# Mutations in a minibinder against methionine aminopeptidase

The target is methionine aminopeptidase.

Target sequence: MREAGRIVAQCHAVLEKSIQPGITTKELDQIAEKFILAAGGIPSFKGHHGFPACICTSINDVICHGIPDQTALQDGDVITIDIGVKLEGYHGDSAWSYAVGPITPALAQLMRVTKECLDLGIEQARPGKRIGDIGAVIQRYAEQFHYGVVREFCGHGIGQNLWEEPQIPHYGQPGRGPVIKPGMVIAIEPMITNGKWQAKIDRDGWTARTIDNSICIQYEHTLAVLESETVILTQL

Starting binder sequence: MRRRRRRIRRFARRGLRLYKRVTRLAKEKGREDLGPQAYFFGQLSLVMETEAEMGMSEFYEVFRRRYREMREVERELRR

Modelled complex:
Amino acid sequence: MREAGRIVAQCHAVLEKSIQPGITTKELDQIAEKFILAAGGIPSFKGHHGFPACICTSINDVICHGIPDQTALQDGDVITIDIGVKLEGYHGDSAWSYAVGPITPALAQLMRVTKECLDLGIEQARPGKRIGDIGAVIQRYAEQFHYGVVREFCGHGIGQNLWEEPQIPHYGQPGRGPVIKPGMVIAIEPMITNGKWQAKIDRDGWTARTIDNSICIQYEHTLAVLESETVILTQL
Amino acid sequence: MRRRRRRIRRFARRGLRLYKRVTRLAKEKGREDLGPQAYFFGQLSLVMETEAEMGMSEFYEVFRRRYREMREVERELRR
């Protein structure tokens, strides 16, 4: 799992260098596929329930599962890139939001708050805490800024399958839910909007979008919960 | 609240079983176009189960609607 996560992190670093106005989401997908295969990994998302590409590319009001296509990035966009790699039977999963050129202070704040939501959630992912502790801290923080916390999509367990128990909502109540135990491997992936939290699914059957076209930002890490520390597996 | 939470948890588990049945039927029938719909319903069913365990039910009405839609998908696949 550590190796799969490292390839995910390396792939993000490669793609970050390519993000600029004019590049298409399909070109980003091609770069990611080439990198993942050359590293000896398998793109986790390609073919997963019929998903047609290696990465998810979610621009602006797209919450998640955006399909790479001929759409070119423009100044002022934010793109969330979600990368999954399977190596030696185990998955790593990480999403990161990137600004395309200059962005407004308001959008920069949304990005900063969402990143802090991830960090606060990771701090709760310790033995003896409960799943509700993770969501509660994320929700409480994001909602102080009147941001929406997406609820239809959650963090999850990950291992030999890309998606395993438990579900990890990014909202909740302190002290509630399943107990977090040593040996758990989980993904925390808050999706925070500058508007409503509700989602709709596009006609392609995959692309999830904010119902009010507000901007959605996401940051995700895969974590291993150990007895004395929690390790970020999708970090260099 | 305990009685309502148990009812929601039971309903969520029925949803998970329906998700598994539809997924199997769709594969057998070569209906890859149903992959995303079944996947999202599976995710929602798991969210409902987790919400019930936390004493929450924020998606109950959405889940009810999606469950009925997925039952219709199952009926069509069985024809």
């Amino acid at each position: 799992m550590r190796e799969a996560g490292r390839i995910v992190a390396q792939c993000h670093a490669v793609l970050e260098k390519s993000i600029q106005p004019g590049i298409t989401t399909k070109e980003l997908d091609q770069i990611a596929e080439k990198f993942i295969l050359a590293a000896g990994g398998i793109p986790s998302f390609k073919g997963h329930h019929g998903f047609p590409a290696c990465i998810c590319t979610s621009i602006n009001d797209v919450i998640c599962h955006g399909i790479p296509d001929q759409t070119a990035l423009q100044d002022g966009d934010v793109i969330t890139i979600d990368i999954g790699v399977k190596l030696e039977g185990y998955h790593g999963d990480s999403a990161w939001s990137y600004a395309v050129g200059p962005i407004t202070p308001a959008l920069a704040q949304l990005m900063r708050v969402t990143k802090e939501c991830l960090d606060l959630g990771i701090e709760q992912a310790r033995p003896g805490k409960r799943i509700g502790d993770i969501g509660a801290v994320i929700q409480r923080y994001a909602e102080q800024f009147h941001y929406g916390v997406v609820r239809e999509f959650c963090g999850h367990g990950i291992g030999q399958n890309l998606w395993e128990e438990p579900q990890i909502p990014h909202y909740g109540q302190p002290g509630r839910g399943p107990v977090i135990k040593p040996g758990m491997v989980i993904a925390i992936e808050p999706m925070i909007t500058n508007g409503k939290w509700q989602a709709k699914i596009d006609r392609d059957g995959w692309t999830a979008r904010t119902i009010d076209n507000s901007i959605c930002i996401q940051y995700e890490h895969t974590l291993a919960v150990l007895e004395s520390e929690t390790v970020i597996l999708t970090q260099l | 609240m305990r009685r309502r939470r148990r009812r929601i948890r039971r309903f969520a588990r029925r949803g998970l079983r329906l998700y598994k049945r539809v997924t199997r039927l769709a594969k057998e029938k070569g209906r890859e176009d149903l992959g995303p719909q079944a996947y999202f319903f599976g995710q929602l069913s798991l969210v409902m189960e987790t919400e019930a365990e936390m004493g929450m039910s924020e998606f109950y009405e959405v889940f009810r609607r999606r469950y009925r839609e997925m039952r219709e998908v199952e009926r069509e696949l069985r024809r």

All structures here are computed, and every outcome reflects how favorable a predicted interface looks, not a measurement.

## Trial 1: Y39F

Y39F, in binder helix 2, is predicted to be neutral. Tyrosine lies against target H48, H49 and W206, while phenylalanine keeps only H49. The hydroxyl seems dispensable at this stage, and the starting design remains the running best.

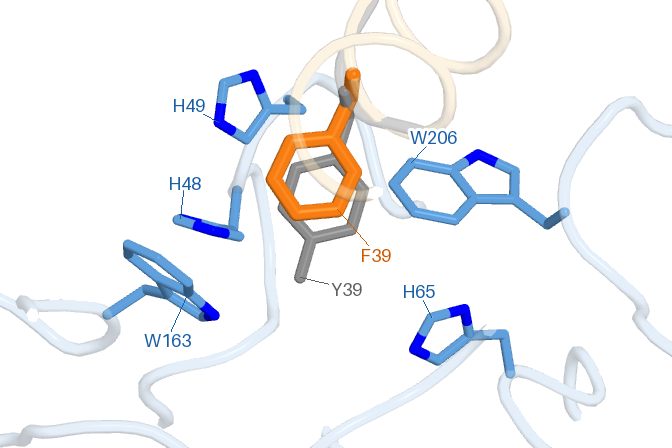
Y39F near target H48, H49 and W206, with the old side chain gray, the new one orange and target residues blue. Only one of the repeated predictions is pictured each time, with dashes for its possible hydrogen bonds; only those that persist from model to model count as bonds in the text.

## Trial 2: Y39T and Q43F

Together, Y39T and Q43F are predicted to be strongly deleterious. The original helix 2 residues meet target H48, H49 and W206 (Y39) and W163 (Q43), but the mutant cannot be placed reliably. Either losing a ring at 39 or adding one at 43 could be responsible.

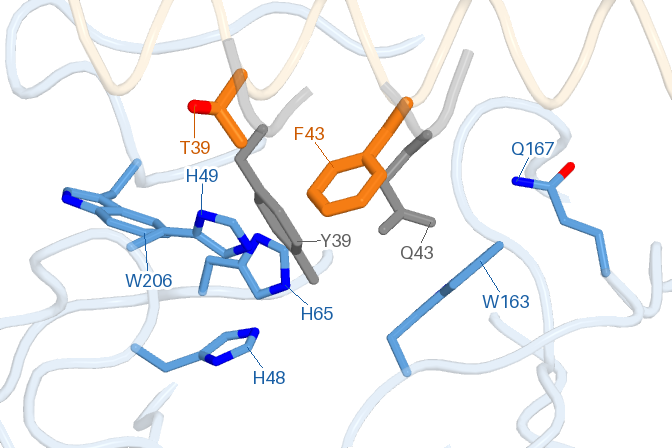
Y39T and Q43F near target H48, H49, W163 and W206.

## Trial 3: Q43M and V62I

The prediction for Q43M with V62I is neutral. Binder position 43 trades target W163 for F153, a plausible partner for nonpolar methionine, while binder F40 loses target I201. In helix 3, V62 only grazes target E152, and isoleucine finds no lasting partner. Neither mutation is kept.

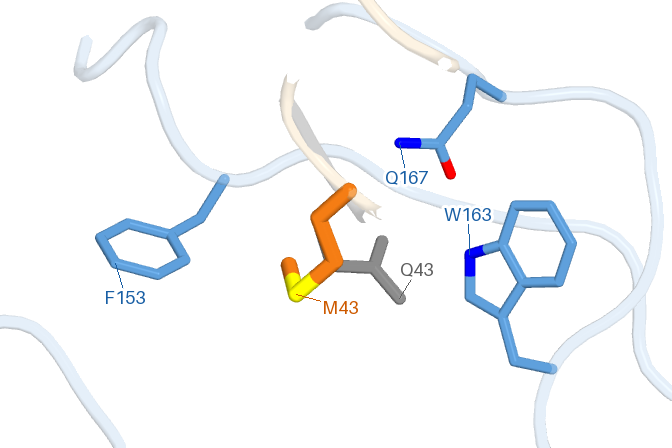
Q43M near target F153, W163 and Q167.

## Trial 4: L46I

L46I is predicted to be deleterious. Leucine, in helix 2, rests against target Q167; with isoleucine, the binder's placement becomes uncertain. Branching next to the backbone may suit this helical position poorly.

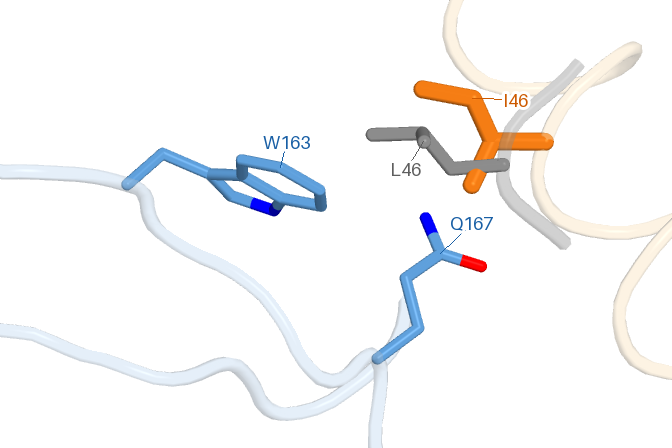
L46I near target W163 and Q167.

## Trial 5: F59K

F59K, in helix 3, comes out neutral in the prediction and is not retained. Lysine preserves phenylalanine's contacts with target R151 and E152 but loses W197, while binder E53 reaches target P178. Its hydrocarbon stem may partly replace the ring.

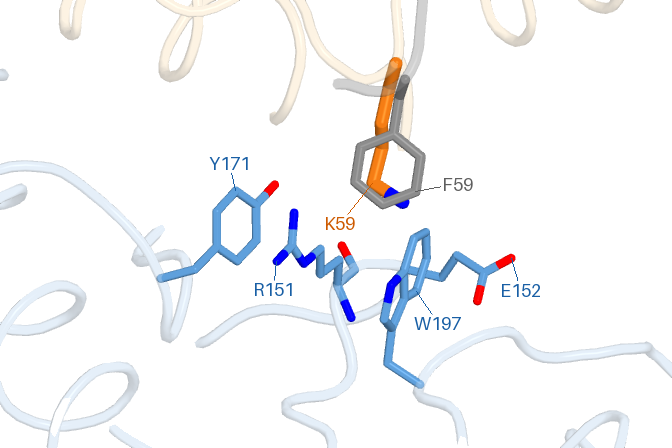
F59K near target R151, E152 and W197.

## Trial 6: F40I

The predicted effect of F40I is neutral, so F40 stays. This helix 2 ring touches target H65, F153, I201 and W206, of which isoleucine retains only W206. New contacts may compensate: binder Y39 and Q43 hydrogen-bond to target H48 and Q167 respectively, the latter bond involving backbone, and binder L44 meets target E152.

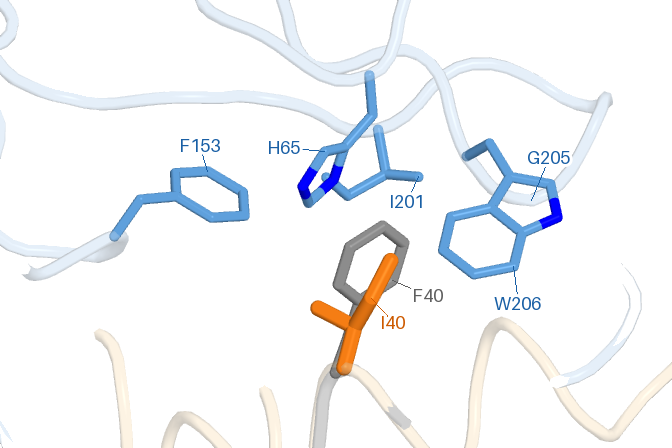
F40I near target H65, F153, I201 and W206.

## Trial 7: V47W and E58Y

Combining V47W and E58Y is predicted to be deleterious. Before mutation, V47 in helix 2 touches target C154, and E58 in the following loop forms a salt bridge with target R151. The mutant has no dependable binding geometry. Crowding by tryptophan and loss of the acid are both possible causes.

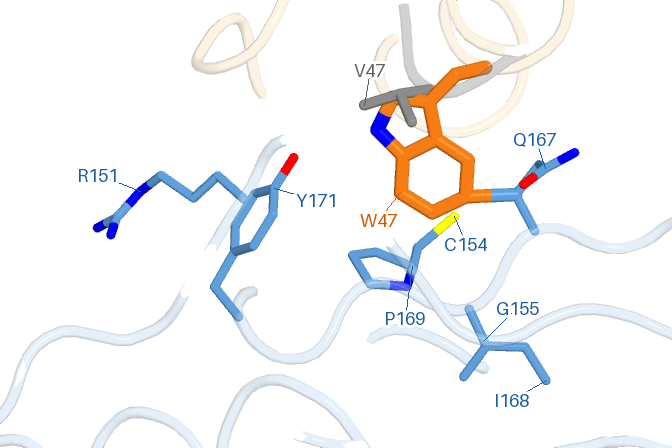
V47W near target C154, Q167 and P169.

## Trial 8: L46A

L46A is predicted to be beneficial and becomes the running best. Despite being smaller, alanine keeps target Q167 and adds W163, and binder E53 meets target P178. A compact, helix-favoring residue may let helix 2 settle more comfortably, which also fits the poor result with isoleucine.

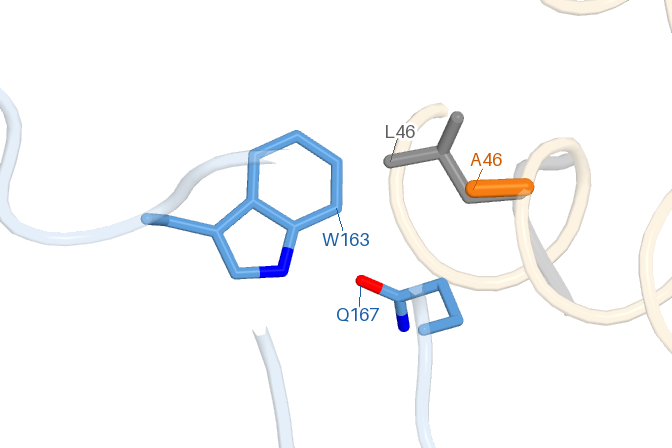
L46A near target W163 and Q167.

## Trial 9: F59L

A large benefit is predicted for F59L, which joins L46A in the running best. Leucine touches the same target residues as phenylalanine: R151, E152 and W197. Elsewhere, binder Y39 gains a hydrogen bond to target H48, and binder R66 a salt bridge to target E152. Leucine may fit better than either the flat ring or charged lysine, though its own contacts do not explain the gain.

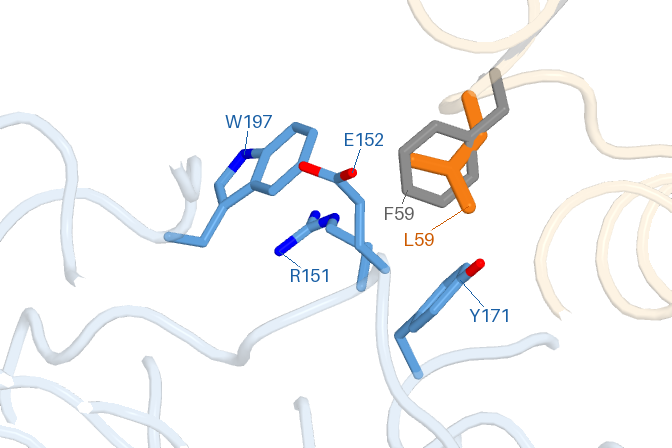
F59L near target R151, E152 and W197.

## Trial 10: M54K

M54K, at the end of helix 2, is predicted to be strongly deleterious. Methionine lies against target P169, G172 and R176; lysine shifts to G172 and Q173. Binder Y39 and V47 lose target H48 and C154 respectively, and a new salt bridge from binder E53 to target R176 does not rescue the design. A positive charge probably fits badly beside that arginine.

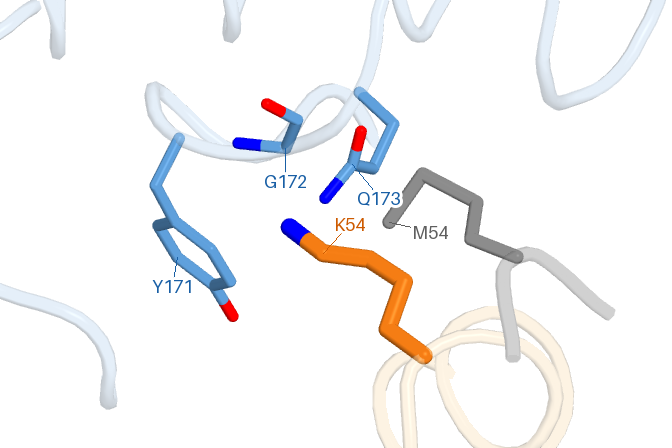
M54K near target Y171, G172 and Q173, with the old binder overlaid on the new pose.

## Trial 11: E58D and R66Y

E58D plus R66Y is predicted to be beneficial, and both enter the running best. The shorter acid keeps the salt bridge to target R151 and contact with Y171, and now also nestles against R151. In helix 3, tyrosine gives up arginine's salt bridge to target E152 and only brushes the strand at A199, K200 and I201. Binder F40 and L44 gain target E152, while F40 loses H65 and W206. Neither mutation can be credited alone.

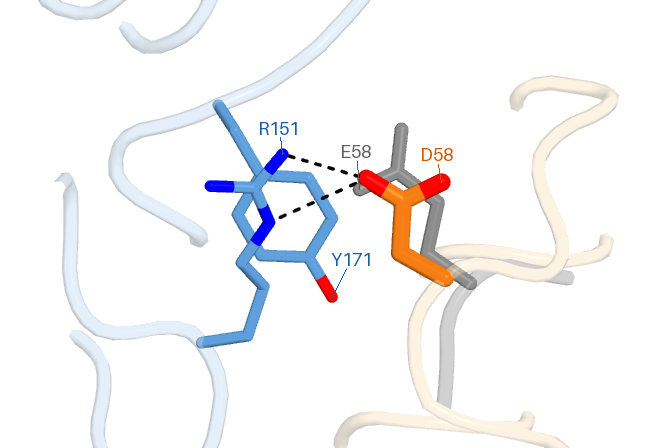
E58D near target R151 and Y171.

## Trial 12: M54Q

The prediction for M54Q is deleterious. Glutamine preserves the backbone hydrogen bond to target R176 and touches G177, but loses P169 and G172; binder M56 also loses target Q173. Since uncharged glutamine suffers too, methionine's nonpolar contact with the proline likely matters.

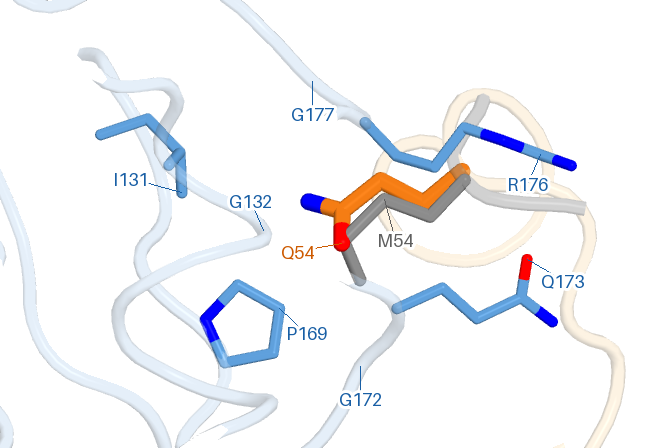
M54Q near target P169, G172, R176 and G177.

## Trial 13: A46L and L59F

Reverting with A46L and L59F is predicted to be deleterious. Leucine 46 touches target W163 as well as Q167, and position 59 keeps its partners. Farther away, binder P36 loses target G205, and binder Y39 loses target H48 and W206, despite gains at binder Q43 and E53. The larger side chains may shift how helix 2 sits, in keeping with trials 8 and 9.

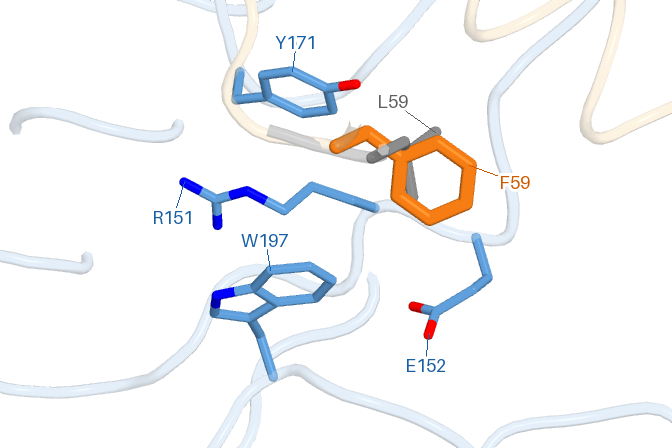
L59F near target R151, E152 and W197.

## Trial 14: Q37Y

Q37Y, early in helix 2, is predicted to be neutral and is not kept. Glutamine skims target G205, whereas tyrosine leans on I201. Losses may offset this nonpolar contact: binder Y39, A46 and M54 part from target H48, Q167 and G172 respectively.

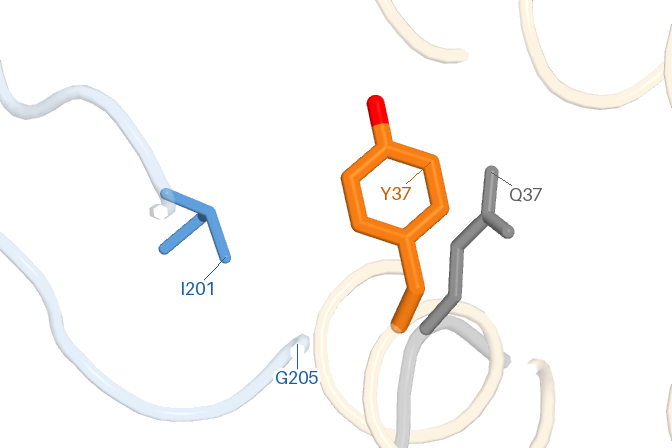
Q37Y near target I201 and G205.

## Trial 15: F40L and M54I

Pairing F40L with M54I is predicted to be strongly deleterious. Leucine 40 keeps target F153 and I201 but loses E152. Isoleucine 54 keeps target P169 and R176, trades G172 for Y171, and lacks the backbone hydrogen bond to R176. Binder D58 also loses target Y171. Earlier trials make position 54 the likelier cause, but this pair does not isolate it.

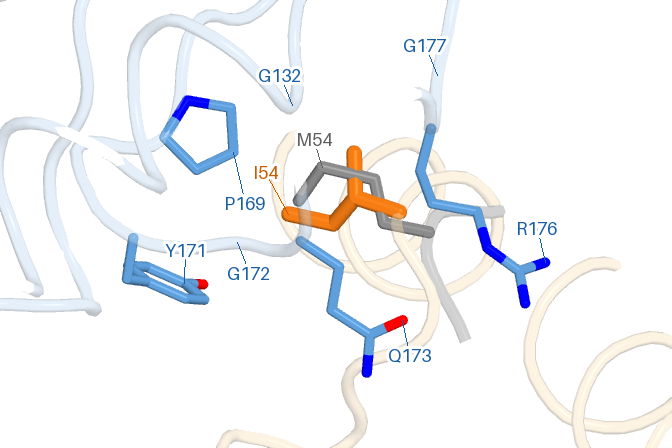
M54I near target P169, Y171, G172 and R176.

## The final design

The overall best, from trial 11, carries L46A, E58D, F59L and R66Y. It is predicted to be far better than the start, with a confidently modelled interface.

Final binder sequence: MRRRRRRIRRFARRGLRLYKRVTRLAKEKGREDLGPQAYFFGQLSAVMETEAEMGMSDLYEVFRRYYREMREVERELRR

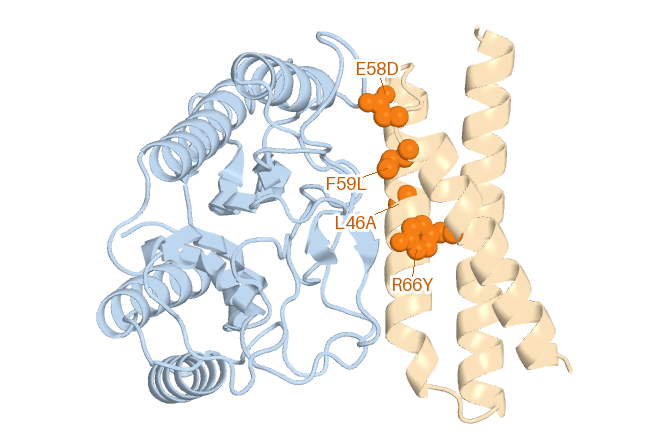
The final complex, with the target pale blue, the binder pale orange and side chains that differ from the start as orange spheres.

## What the predictions favor

The predicted interface rests on binder helix 2, the following loop and the start of helix 3, mostly against target loops. The predictions favor alanine at 46 beside target Q167, leucine at 59 against target R151, E152 and W197, and flexible, nonpolar methionine at 54 against target P169, G172 and R176.

They also support an aromatic ring at 39 near target H48 and H49, a hydrophobic residue at 40, and an acid at 58 facing target R151, though aspartate there is favored only alongside Y66. Binder E51 and M56 engage target Y171 but remain untested.

The predictions argue against isoleucine at 46, lysine or glutamine at 54, and the pairs Y39T/Q43F, V47W/E58Y and F40L/M54I. At positions 46 and 59, they favor a compact side chain over added bulk.